Designing a nanobody against antibiotic biosynthesis monooxygenase

The binder covers a patch of helices and an adjoining strand on an antibiotic biosynthesis monooxygenase from the Terrabacteria group. It is a nanobody whose CDR3 loop runs along that strand, while CDR1 and framework residues meet the helices. All structures and binding changes here are computed rather than measured.

Target sequence: MMVLARIRQGDEEQFEAAYAEVTAKVAGTPGHIRDELLRPTADDDRYILLSEWENTAAFLAWEDAPIHKQTTTPLRPYWAGAVERNIHEVAYSLKEI

Starting binder: QVQLVETGGGLVQAGGSLRLSCAASGNIGRVKDTGWYRQAPGKQRELVAAIASSGTITYADSVQGRFTISRDNAKNAVYLQMNSLTPEDTAVYFCNAEIYTAKRKYTIMEYWGQGTQVTVSS

Numbering is sequential along each chain, not by an antibody scheme. Every swap is in the binder, and each round is compared with the reference, the best design so far.

1. How is binding affected by D to Y at position 33 with Y to E at position 106? Negatively, the prediction says. In the reference, D33 forms a salt bridge with target K69, and Y106 rests against target T56 and I87. The variant cannot be placed reliably, so either loss could be responsible. Both swaps are dropped.

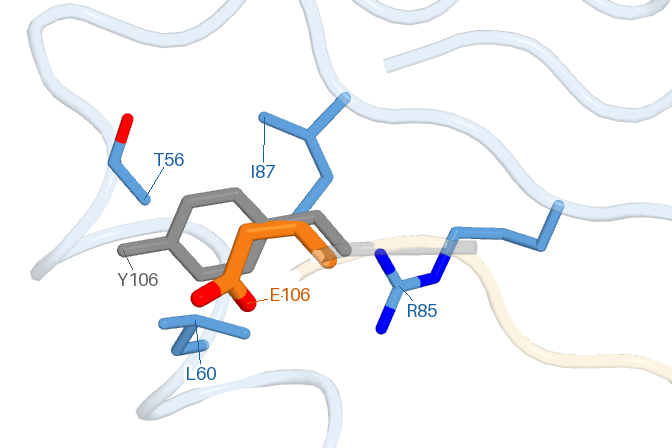
Y to E at position 106, with the old side chain gray, the new one orange, and target T56, L60, R85 and I87 blue. Only one of the repeated predictions is pictured each time, with dashes for its possible hydrogen bonds; the text counts only contacts that most of the models share.

2. Is Y to G at position 106 with I to V at position 108 an upgrade or a downgrade? Neither; a predicted sideways move, and the reference stays. G106 gives up tyrosine's contacts and only grazes target R85. V108 keeps isoleucine's packing and backbone hydrogen bond with that arginine, which may suffice to hold the loop.

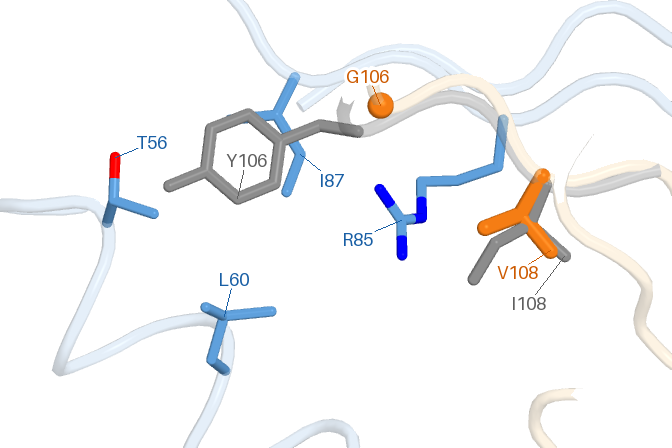
Y to G at position 106 and I to V at position 108, near target T56, L60, R85 and I87.

3. Is I to F at position 108 likely to strengthen binding? No, it is predicted to be neutral and is not kept. F108 holds target R85 as isoleucine does. Elsewhere, gains may offset losses: binder L47 and S54 pick up contacts, while K32 loses its salt bridge and Y106 and T107 lose hydrogen bonds.

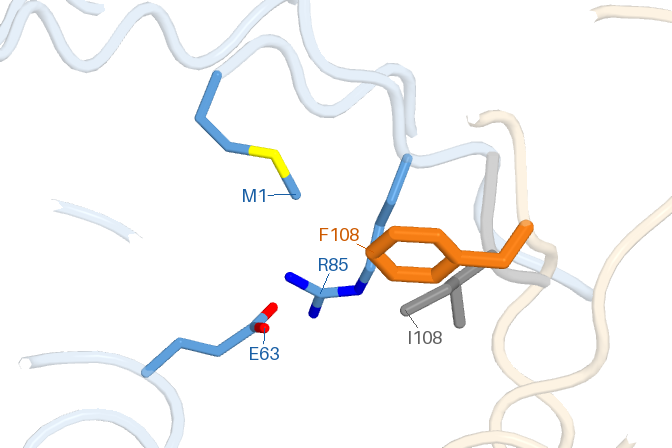
I to F at position 108, near target M1, E63 and R85.

4. How does binding respond to D to F at position 33 with T to D at position 107? Positively, in the model, and both carry forward. F33 gives up the salt bridge but still lies against target K69, whose long hydrocarbon stem can suit a ring. D107 stays against target N86, leaves target E84, and hydrogen-bonds to the target's I87 backbone instead of N86. Binder R104 also bonds to that backbone, and Y106 reaches target L60. Neither swap can be credited alone.

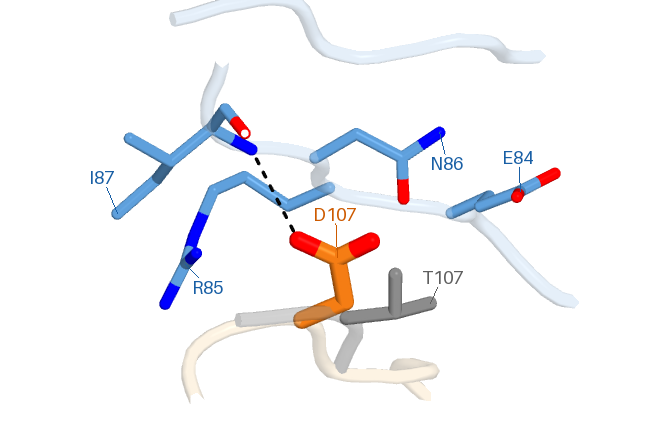
T to D at position 107, near target E84, R85, N86 and I87.

5. Is F to S at position 33 with Y to G at position 106 an upgrade or a downgrade? A large predicted downgrade, so the reference holds. The swaps remove the rings lying against target K69 and against target T56, L60 and I87, and no dependable complex emerges. Glycine is tolerated in round 2, which casts suspicion on serine without isolating it.

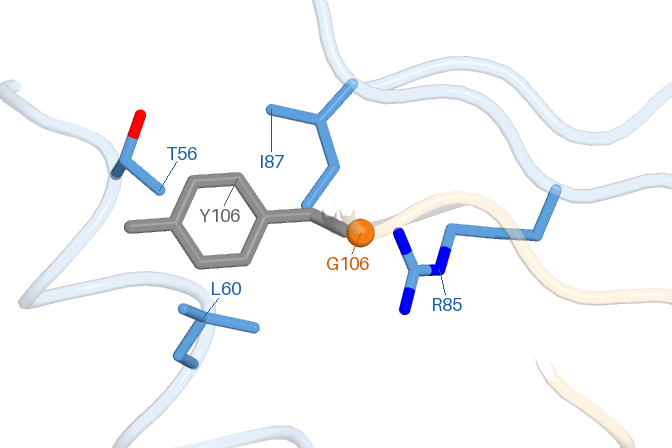
Y to G at position 106, near target T56, L60, R85 and I87.

6. Is E to R at position 98 likely to strengthen binding? No, it is predicted to weaken it greatly and is discarded. E98, at the base of CDR3, forms salt bridges with target K69 and R76. The variant's placement is uncertain, but arginine would presumably repel both positive partners.

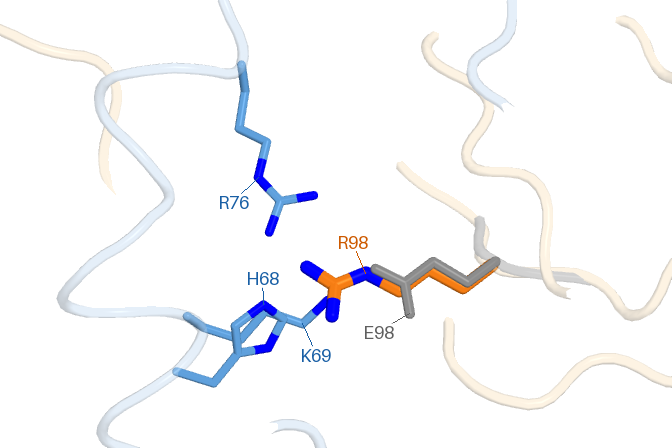
E to R at position 98, overlaid on the reference pose near target H68, K69 and R76.

7. How is binding affected by I to F at position 108 on the current reference? Positively, by prediction, and the swap is kept. F108 retains the packing and backbone bond with target R85, and its larger ring also reaches target E63. The same swap is neutral in round 3, so its value appears to depend on the round 4 changes.

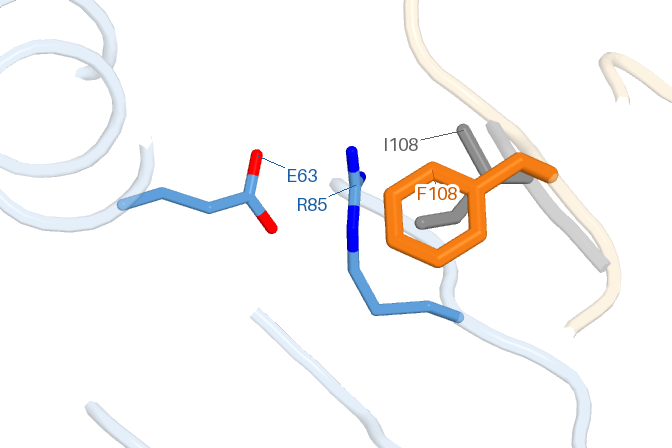
I to F at position 108, near target E63 and R85.

8. Is D to W at position 107 with Y to L at position 111 an upgrade or a downgrade? A steep computed downgrade, and neither stays. In the reference, D107 bonds to the target's I87 backbone and Y111 covers target A82. Tryptophan may crowd the strand, or leucine may fit less well, but there is no trustworthy structure to tell.

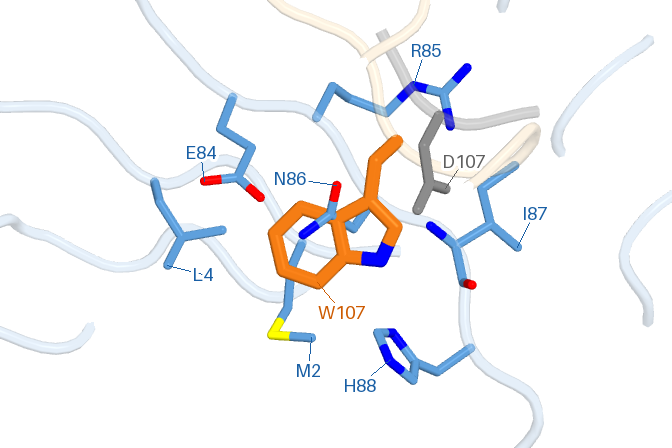
D to W at position 107, overlaid on the reference pose near target M2, L4 and E84 through H88.

9. Is E to V at position 98 likely to strengthen binding? No, predicted binding falls sharply, so E98 stays. Valine cannot form the salt bridges to target K69 and R76, and the variant finds no clear placement. Together with round 6, this suggests that avoiding repulsion is not enough and the negative charge itself matters.

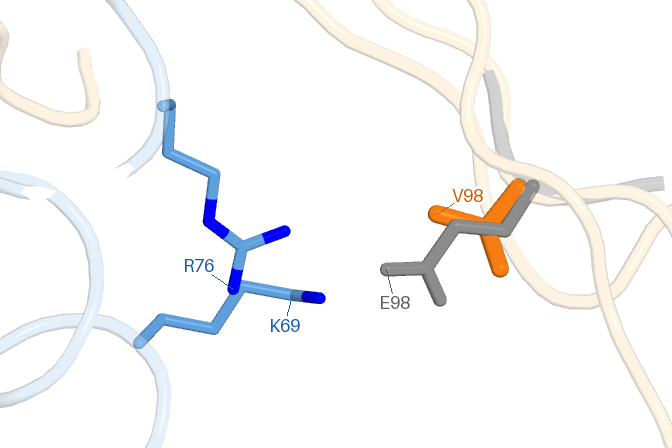
E to V at position 98, overlaid on the reference pose near target K69 and R76.

10. How is binding affected by Y to D at position 106 with M to L at position 109? Very negatively, in the model, and both are dropped. Aspartate removes the ring against target T56, L60 and I87, while branched leucine may not follow target A82, V83 and E84 as flexible methionine does. The new contacts are too uncertain to assign blame.

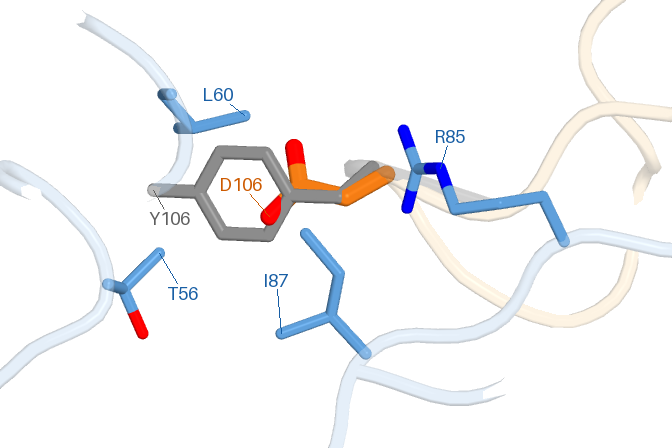
Y to D at position 106, overlaid on the reference pose near target T56, L60, R85 and I87.

11. Is Y to L at position 106 with F to E at position 108 an upgrade or a downgrade? A major predicted downgrade, leaving the reference unchanged. Both positions lose rings that lie against the target, and no reliable arrangement appears. Glutamate might be repelled by target E63, which F108 touches, though leucine could also contribute.

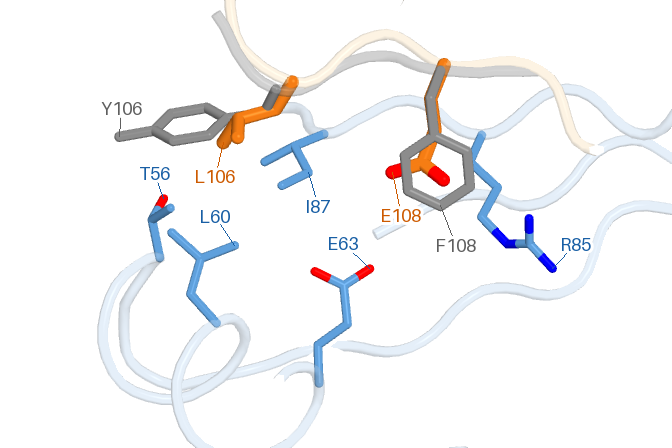
Y to L at position 106 and F to E at position 108, near target T56, L60, E63, R85 and I87.

12. Is Y to D at position 106 with D to S at position 107 likely to strengthen binding? No, binding is expected to be far weaker, and neither is kept. The variant's contacts are unresolved. Aspartate may sit poorly beside the target's nonpolar L60 and I87, and serine may lose D107's bond to the target backbone.

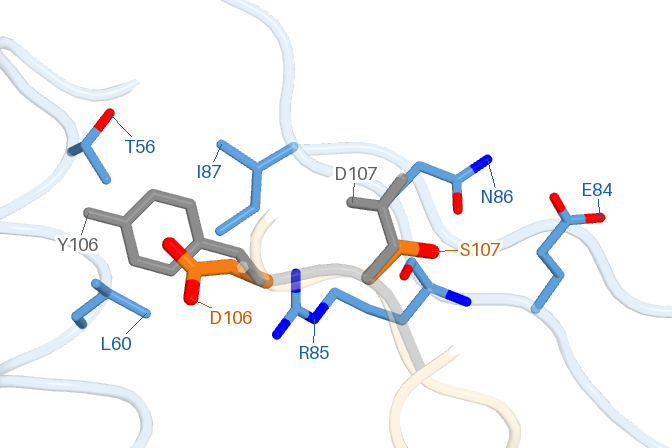
Y to D at position 106 and D to S at position 107, overlaid on the reference pose near target T56, L60 and E84 through I87.

13. How is binding affected by A to Y at position 52 with Y to N at position 106? Positively, as computed, and this becomes the reference. In CDR2, Y52 brushes target D64, P66 and K69, where alanine makes no lasting contact. N106 sheds tyrosine's packing but keeps the backbone hydrogen bond to target R85. In the binder's framework, Y37 gains target R76 and L47 gains target K69, while R45 leaves target T73. The binder may settle better against the helices, though the swaps' shares are unknown.

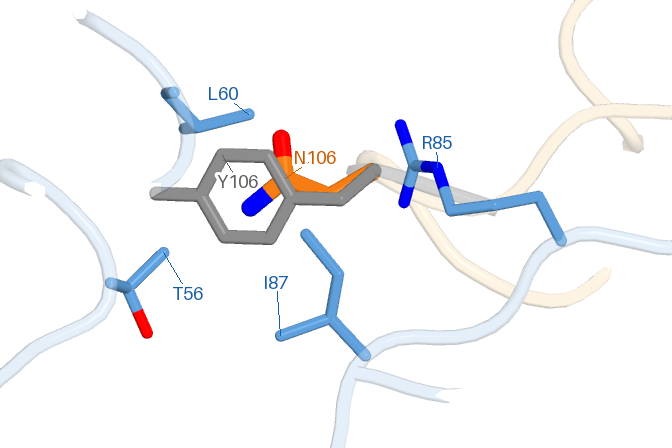
Y to N at position 106, near target T56, L60, R85 and I87.

14. Is V to T at position 31 with K to R at position 103 an upgrade or a downgrade? Neither; predicted binding is about level, and the reference stays. Neither position steadily touches the target before or after, which probably explains the indifference.

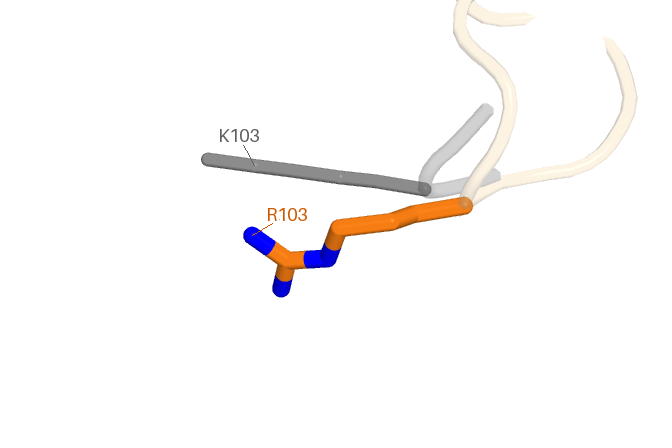
K to R at position 103, with no target residue close enough to draw.

15. Is N to T at position 106 with E to Q at position 110 likely to strengthen binding? No, modelled binding is much weaker, and both are rejected. T106 keeps the backbone bond to target R85. Q110 still pairs with the target's V83 backbone, but loses the bond to target W79 and trades a salt bridge with target R76 for a hydrogen bond. Binder E98 loses its bridge to that arginine too. Lost charge pairing is a plausible cause, although glutamine is not tested alone.

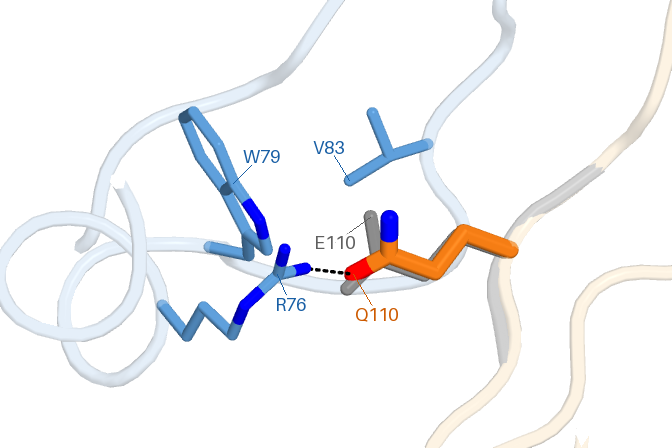
E to Q at position 110, near target R76, W79 and V83.

16. How is binding affected by Y to T at position 52 with E to D at position 98? Very negatively, by prediction, so the reference stands. T52 loses tyrosine's light contacts, and binder L47 leaves target K69. D98 bridges to target K69 but no longer to R76. The shorter acid may lack the reach, though either swap could matter.

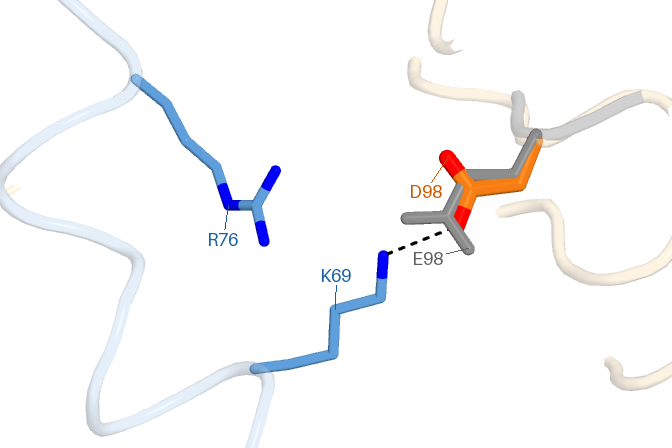
E to D at position 98, near target K69 and R76.

17. Is K to Y at position 32 with F to V at position 108 an upgrade or a downgrade? A large computed downgrade, and neither is adopted. Tyrosine cannot replace K32's salt bridges with target E63 and D64, and valine is probably too short to span target E63 and R85 as F108 does. Without a credible placement, both explanations remain inferences.

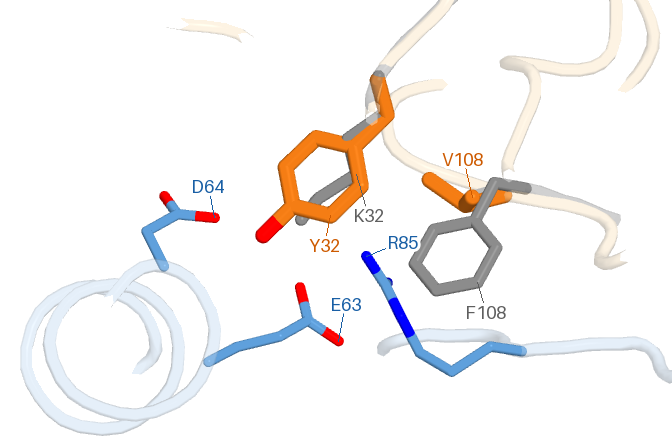
K to Y at position 32 and F to V at position 108, overlaid on the reference pose near target E63, D64 and R85.

The best design overall comes from round 13 and carries F33, Y52, N106, D107 and F108. It is predicted to bind far better than the start, with moderate confidence in its modelled interface.

Final binder: QVQLVETGGGLVQAGGSLRLSCAASGNIGRVKFTGWYRQAPGKQRELVAAIYSSGTITYADSVQGRFTISRDNAKNAVYLQMNSLTPEDTAVYFCNAEIYTAKRKNDFMEYWGQGTQVTVSS

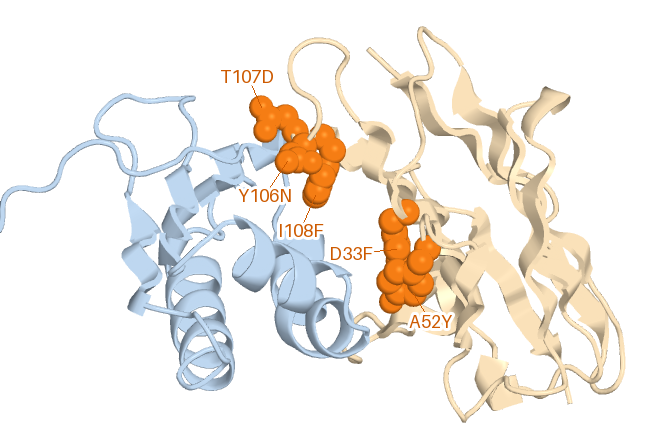
The final complex, with the target pale blue, the binder pale orange, and side chains that differ from the start as orange spheres.

Against this target, the predictions most clearly favor glutamate at binder position 98, reaching both target K69 and R76. Paired swaps also suggest keeping glutamate at 110 for target R76, and lysine at 32 for target E63 and D64.

Along the target strand, they favor backbone hydrogen bonds at binder positions 106, 108 and 110, with phenylalanine at 108 once F33 and D107 are present. Binder M109 and Y111 add packing there, while Y37, R45, L47 and W112 cover the helices. F33 with D107, and Y52 with N106, are supported only as pairs, and position 106 need not be aromatic.

The predictions argue against reversing or removing the charge at 98. Less certainly, since these swaps never come alone, they disfavor shortening that acid, neutralizing 110, placing acids at 106 or 108, and putting tryptophan or serine at 107.